Nanobody side chains at the helical face of a bacterial helix-turn-helix protein

A surface that mixes hydrocarbon with charge poses two problems for a binder: nonpolar groups must be covered closely, and polar groups stripped of water need new partners. The site examined here, on a bacterial DNA-binding helix-turn-helix protein, was such a surface, with helical leucines and tyrosines lying beside charged residues and loop backbone.

The target sequence was: MEEPDYKTIGINIKIKRIRQGISQAKLAKLLGVSAAHLCNIENGKVKISLKMLYKLTGFFKCSLDDLLTV

The starting nanobody (VHH) was: QVQLQESGGGLVQAGGSLRLSCAASGYTRDIAEMGWYRQAPGKEREFVAAIEVLGSTKYADSVKGRFTISRDNAKNTVYLQMNSLKPEDTAVYYCAATTFYRGRFYRYWGQGTQVTVSS

The predicted pose of the binder on its target:
């Protein structure tokens, strides 16, 4: 309960990215982060920031909940 | 687009405890933060506590160690556990929600619930 499920968040981001036909490297460039950092986000290995979540909702045209839960 | 309903206010003796609840309905999928503010008669509304969508919490210095904000698994209801209450905590407590939608922040307020701490 206390910690977000960063694995689920990462999976949701990856699915959204793949459905738009965008490489991990291209999305990282659009977000202003390294490809390694985005890779770690998608794999749940780093805690994604709320600021980055805001950017992603704008890019994917989805809600915060779409990224946070199944 | 978001409606907030507070509950749990009332009268309690100093040193006592009270738990406030706030249920959000409507367009809740864009909620980025929920929290509590309070306003005593003749004073400005002041921040009490908040929980961000990723789980980070913030507290006013005056309530740290005594108040705890939490939320349910669906993240549409937040709770404020108020322990070691003091007469100075007497106020109307307002639930607030901040949404992020299409690049813009929006703020929503509940109608408030009275908390009265008697000595």
């Amino acid at each position: 309960m206390e910690e977000p499920d960063y694995k689920t968040i990462g999976i949701n981001i990856k699915i959204k990215r793949i459905r738009q036909g965008i490489s991990q490297a291209k999305l990282a460039k659009l977000l202003g982060v390294s490809a390694a950092h985005l890779c770690n986000i998608e794999n749940g290995k780093v805690k994604i920031s709320l600021k980055m979540l805001y950017k992603l909702t704008g890019f994917f045209k989805c809600s915060l909940d779409d990224l946070l839960t199944v | 687009q978001v409606q907030l309903q507070e509950s749990g206010g009332g009268l309690v003796q100093a040193g006592g405890s009270l738990r406030l609840s706030c249920a959000a309905s409507g367009y809740t999928r864009d909620i980025a933060e929920m929290g509590w503010y309070r306003q005593a008669p003749g004073k400005e509304r002041e921040f009490v506590a908040a929980i961000e969508v990723l789980g980070s919490t913030k507290y006013a210095d005056s309530v740290k160690g005594r108040f705890t904000i939490s939320r349910d698994n669906a993240k549409n209801t937040v709770y404020l556990q108020m322990n070691s209450l003091k007469p100075e905590d007497t106020a109307v407590y307002y639930c607030a929600a901040t949404t992020f939608y299409r690049g813009r922040f929006y703020r929503y307020w509940g109608q408030g619930t009275q908390v009265t701490v008697s000595s």

All structures were generated by modelling, and all binding outcomes were predicted from them rather than measured. Residues were numbered sequentially along each chain, not by an antibody convention. Each candidate was made from, and compared with, the best design so far, termed the incumbent.

Leucine in place of Phe100, in the binder's CDR3, strengthened the modelled interaction. Phenylalanine had rested on target Tyr54 alone, whereas leucine lay against Leu53, Tyr54, Thr57 and Leu64 and formed a main-chain hydrogen bond with Leu64. The pose also shifted. In CDR1, Asp30 gained hydrogen bonds to the target backbone at Leu64 and Asp65, Ala32 moved from target Tyr54 to Leu50, and Arg29 lost its backbone bond to target Asp65 and its salt bridge to Asp66. The smaller, branched side chain probably settled between the helices more easily than a rigid ring. This candidate became the incumbent.

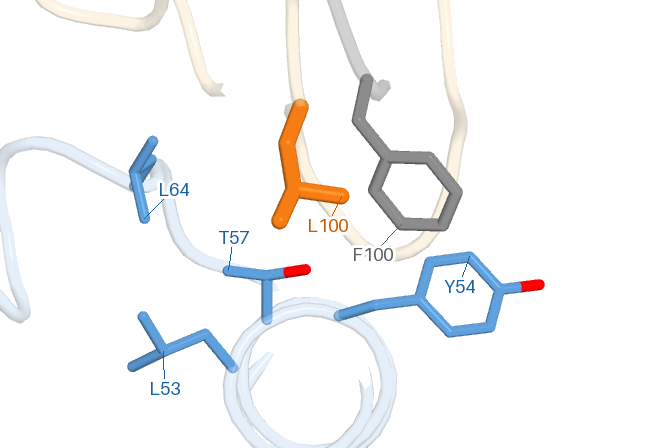
Leucine (orange) in place of Phe100 (gray), with target Leu53, Tyr54, Thr57 and Leu64 in blue. The close-ups each come from a single predicted structure, whose polar contacts are dashed; a bond that most other predictions lack is treated as absent in the text.

A candidate with leucine in place of Ala32 and lysine in place of Arg102 ranked far lower. Ala32 had touched target Leu50, while Arg102, in CDR3, lay along target Lys61 and Cys62 and paired with the Cys62 backbone. No reliable pose emerged. Leucine may have crowded Leu50, but its effect could not be separated from that of lysine.

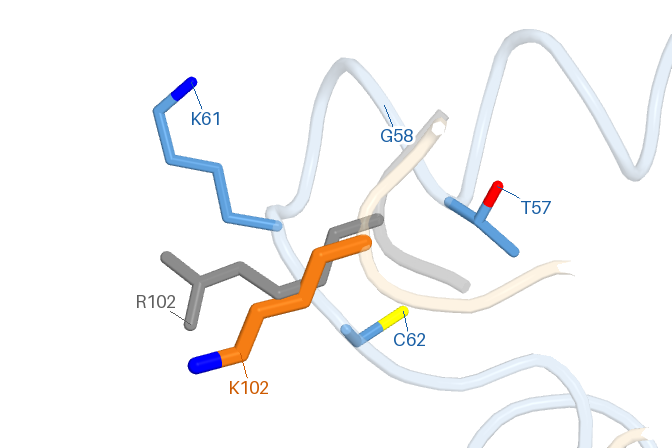
Lysine in place of Arg102, with target Thr57, Gly58, Lys61 and Cys62.

Asparagine in place of Asp30 gave a much poorer predicted binder, which could not be placed with confidence. Aspartate had hydrogen-bonded to the backbone of target Leu64 and Asp65. A carboxylate can accept bonds from neighbouring backbone NH groups through both oxygens, so the similarly sized amide probably lacked the necessary charge or second acceptor.

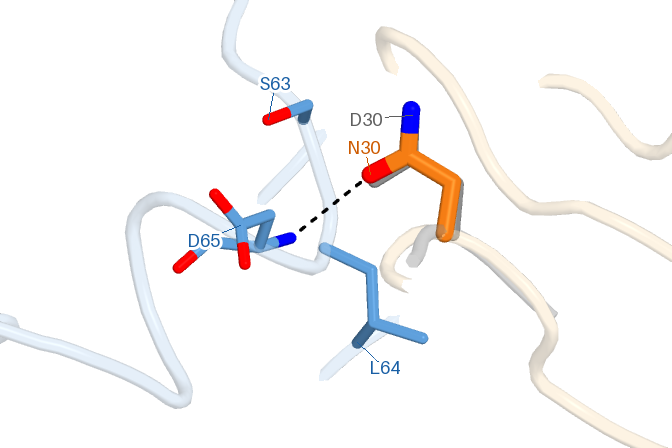
Asparagine in place of Asp30, with target Ser63, Leu64 and Asp65.

With serine in place of Leu100 and leucine in place of Tyr101, the modelled interaction became far weaker and its geometry uncertain. Serine was presumably too small and polar to fill leucine's place among the target helices, although removing the ring that had covered target Ser63 may also have mattered.

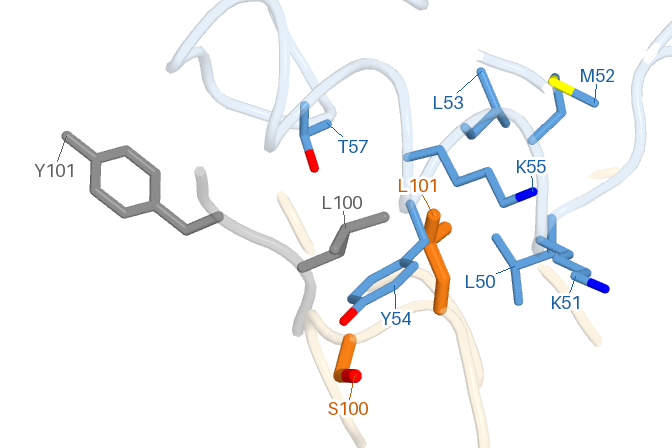
Serine in place of Leu100 and leucine in place of Tyr101, laid onto the incumbent's pose, with target residues including Leu53, Tyr54 and Thr57.

Glycine in place of both Thr98 and Arg104 was predicted to bind much worse, and yielded no dependable pose. The contacts offered little explanation, since Thr98 had no consistent partner and Arg104 only grazed target Tyr54. Two additional glycines may have made CDR3 too flexible.

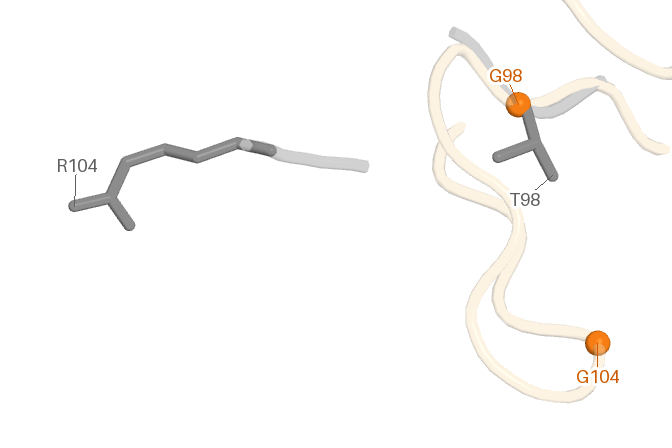
Glycine in place of Thr98 and Arg104, laid onto the incumbent's pose, with no target residue near enough to draw.

Tryptophan in place of Tyr101, together with valine in place of Arg102, ranked higher. The contacts were unchanged: tryptophan rested on target Ser63, and valine kept both the packing against Lys61 and Cys62 and the backbone bond to Cys62. A broader ring may have covered the loop better, or valine may have favored an extended backbone, but neither effect was isolated. Both replacements were carried forward.

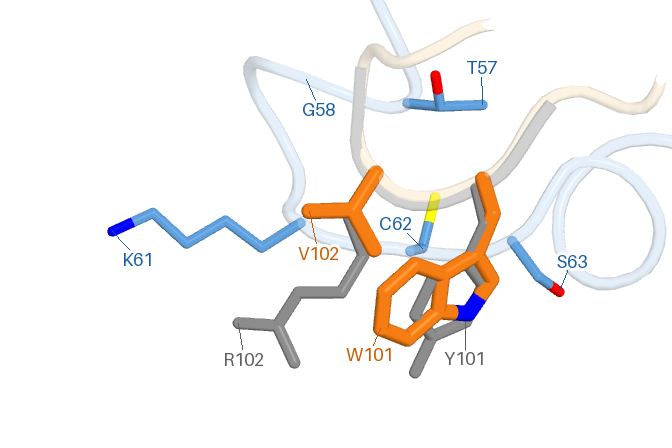
Tryptophan in place of Tyr101 and valine in place of Arg102, with target Thr57, Gly58, Lys61, Cys62 and Ser63.

Tyrosine in place of Arg104 weakened the modelled interaction sharply. Arginine's marginal contact with target Tyr54 gave way to no persistent contact, and the binder's neighbouring Gly103 lost its backbone hydrogen bond to Tyr54. Position 104 therefore seemed to matter indirectly, perhaps through the shape of the loop.

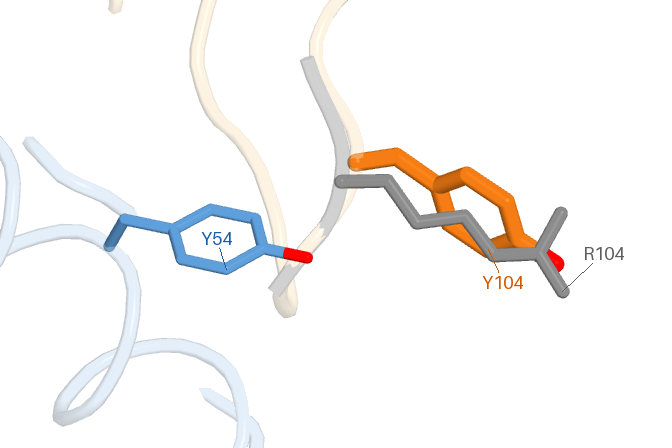
Tyrosine in place of Arg104, with target Tyr54.

The candidate with asparagine in place of Val102 was predicted to bind worse. Asparagine kept the contact with target Lys61 and the backbone bond to Cys62, but no longer packed against Cys62. That loss apparently outweighed a new hydrogen bond from binder Asp30 to target Ser63 and a new contact between binder Leu54 and target Ser49.

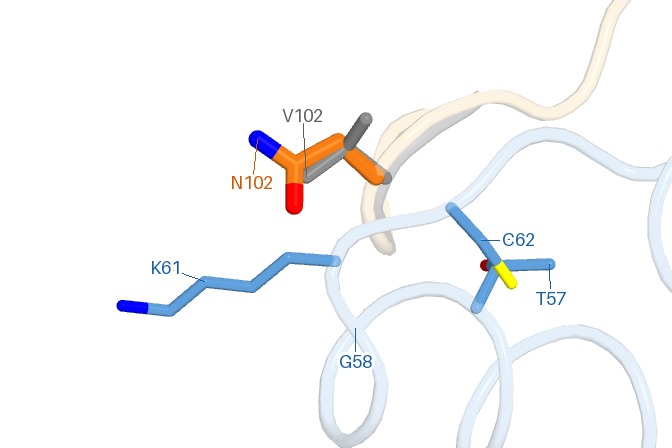
Asparagine in place of Val102, with target Thr57, Gly58, Lys61 and Cys62.

Valine in place of Ala32, combined with lysine in place of Gly103, ranked far below the incumbent and left the pose unresolved. Alanine had met target Leu50, and the glycine backbone had hydrogen-bonded to target Tyr54 and Thr57. Both replacements added bulk where the chains approached closely, so either could have forced them apart.

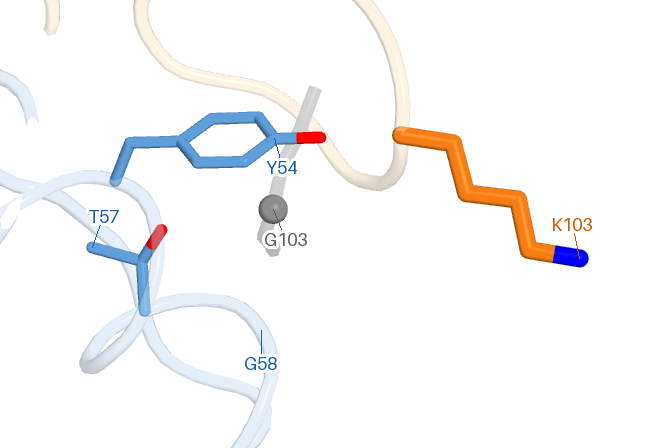
Lysine in place of Gly103, laid onto the incumbent's pose, with target Tyr54, Thr57 and Gly58.

In CDR2, aspartate in place of Leu54 made a far poorer predicted binder. Leucine had nestled against target Pro4, Tyr6 and Ile48, with a hydrogen bond from its backbone to Tyr6. The variant had no trustworthy pose, plausibly because this largely nonpolar patch could not compensate for desolvating a carboxylate.

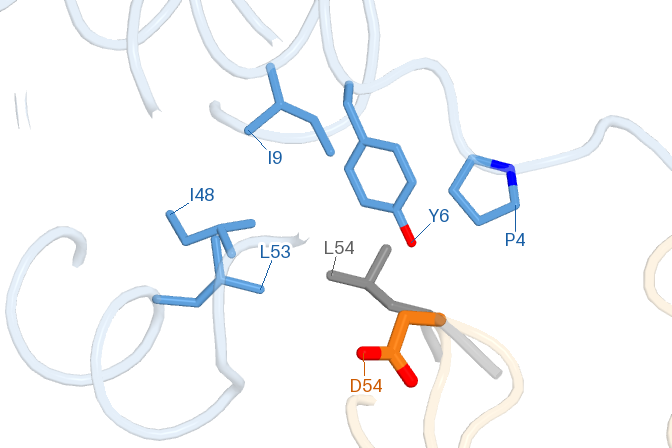
Aspartate in place of Leu54, laid onto the incumbent's pose, with target Pro4, Tyr6, Ile9, Ile48 and Leu53.

The modelled interaction became much weaker with methionine in place of Glu52, also in CDR2. Glutamate had lain against target Leu50, a partner that would ordinarily suit methionine, yet no convincing pose was obtained. That contact did not explain the result.

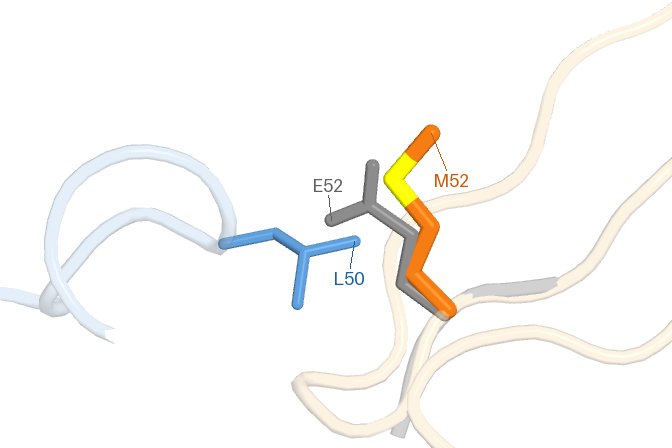
Methionine in place of Glu52, laid onto the incumbent's pose, with target Leu50.

Tyrosine in place of Leu54 and tryptophan in place of Leu100 together ranked far lower, without a settled pose. The first leucine had occupied the patch around target Pro4 and Tyr6, and the second the space between Tyr54 and Leu64. An aromatic ring was probably too large for one or both sites.

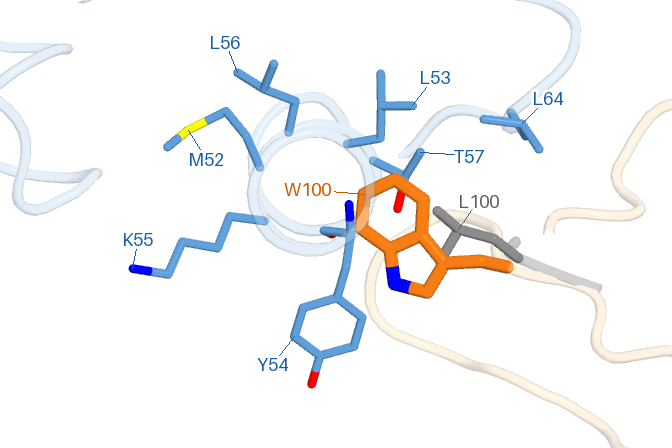
Tryptophan in place of Leu100, laid onto the incumbent's pose, with target residues including Leu53, Tyr54, Thr57 and Leu64.

A candidate carrying tryptophan in place of Leu54 and alanine in place of Val102 was predicted to bind far worse. Tryptophan retained target Pro4 and Tyr6 and reached Lys47 and Leu53, but the Ile48 contact and the hydrogen bond to Tyr6 disappeared. Alanine kept target Lys61 and the backbone bond to Cys62 while losing the packing on Cys62, and binder Glu52 parted from target Leu50. Either the added bulk or the shortened side chain could have spoiled the fit.

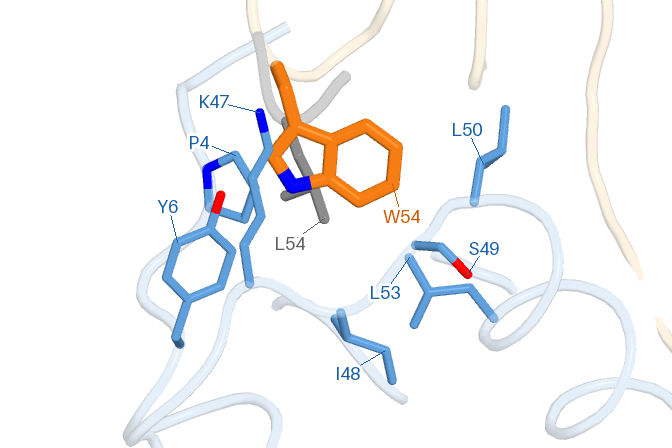
Tryptophan in place of Leu54, with target residues including Pro4, Tyr6, Lys47, Ile48 and Leu53.

Arginine in place of both Thr98 and Val102 produced a better predicted binder. The restored Arg102 kept valine's contacts and added a hydrogen bond to the backbone of target Lys61, a natural role for a guanidinium donor. Arg98 brushed target Leu50, where threonine had lacked a steady partner, and binder Leu54 gained a contact with target Ser49. The new bond may have helped, although neither replacement could be credited alone. Both passed into the incumbent.

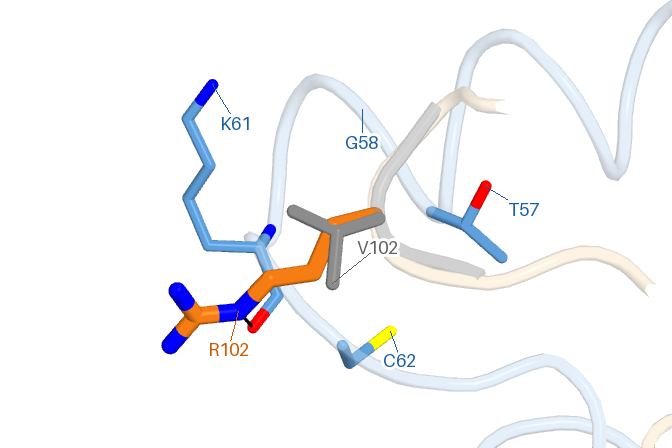
Arginine in place of Val102, with target Thr57, Gly58, Lys61 and Cys62.

Tyrosine in place of Arg29, with asparagine in place of Arg102, greatly weakened the modelled interaction and left no credible pose. Tyrosine could not reproduce the salt bridge to target Asp65, and asparagine was probably too short to match arginine's packing and bonding along Lys61 and Cys62. Since asparagine had already ranked lower here, the cost of losing the salt bridge remained uncertain.

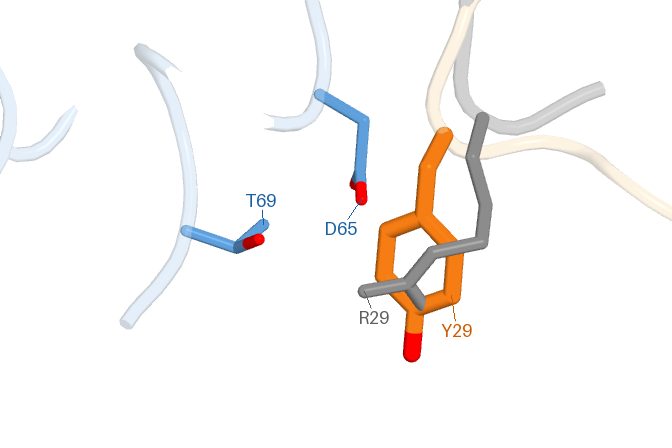
Tyrosine in place of Arg29, with target Asp65 and Thr69.

The pairing of tryptophan in place of Ile31 and isoleucine in place of Leu100 ranked much lower and could not be positioned reliably. Ile31, in CDR1, had only skimmed target Leu64, against which Leu100 also lay. Tryptophan may have crowded this junction, or isoleucine's branch nearer the backbone may have disturbed the fit against the helices.

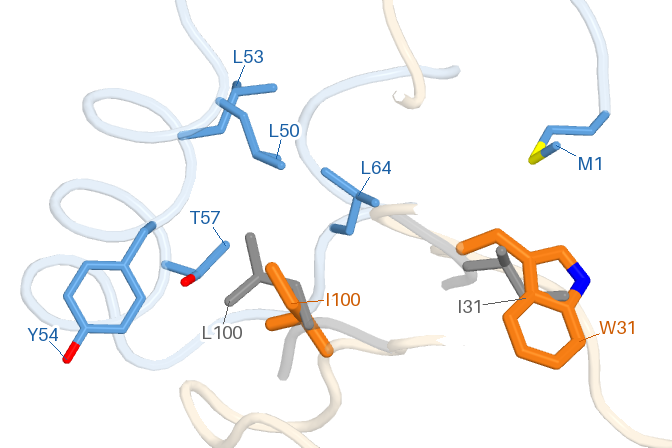
Tryptophan in place of Ile31 and isoleucine in place of Leu100, laid onto the incumbent's pose, with target Met1, Leu50, Leu53, Tyr54, Thr57 and Leu64.

Glutamine in place of Gly103 was predicted to bind far worse. Glycine's backbone had bonded to target Tyr54 and Thr57, whereas the variant had no well-defined pose. As with lysine earlier, a side chain here may have blocked close approach or disfavored the required backbone turn.

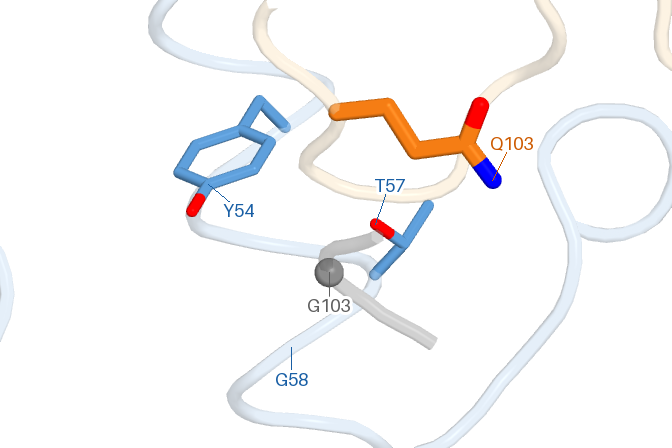
Glutamine in place of Gly103, laid onto the incumbent's pose, with target Tyr54, Thr57 and Gly58.

The best design overall carried arginine in place of Thr98, leucine in place of Phe100 and tryptophan in place of Tyr101, with position 102 returned to arginine. It ranked far above the start, and its interface was predicted with moderate confidence.

Its sequence was: QVQLQESGGGLVQAGGSLRLSCAASGYTRDIAEMGWYRQAPGKEREFVAAIEVLGSTKYADSVKGRFTISRDNAKNTVYLQMNSLKPEDTAVYYCAARTLWRGRFYRYWGQGTQVTVSS

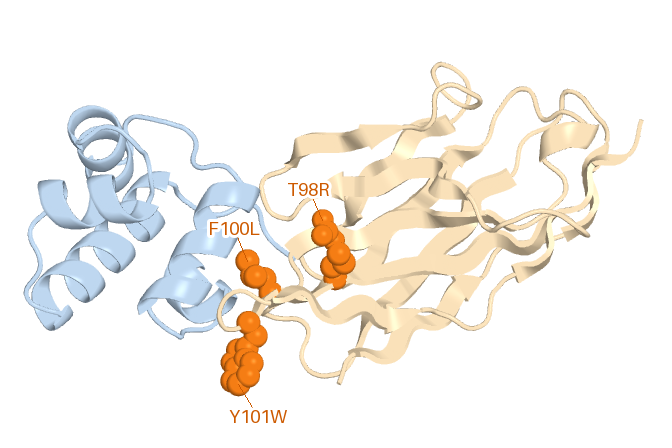
The final complex, with the target in pale blue, the binder in pale orange and side chains differing from the start as orange spheres.

The predictions favored a binder with leucine at both 54 and 100, the former on the patch around target Pro4, Tyr6 and Ile48, and the latter among Leu53, Tyr54, Thr57 and Leu64. They also favored hydrogen bonds to the target backbone between Lys61 and Asp65, supplied by the binder's Asp30 and its main chain at 100 and 102. Position 102 was best served by a side chain that covered target Cys62, as arginine and valine did, while Trp101 and Arg98 were supported only in combination. Binder Arg29 paired with target Asp65, binder Ala32, Glu52 and Phe105 gathered around target Leu50, and framework Asn73 and Asn76 bonded to target Met1.

On the binder, single replacements argued for keeping Glu52, Gly103 and Arg104, and against asparagine at 30 or 102, aspartate at 54 and phenylalanine at 100. Paired replacements suggested, less securely, avoiding extra bulk at 31, 32 and 54, loss of the positive charge at 29, and serine, isoleucine or tryptophan at 100.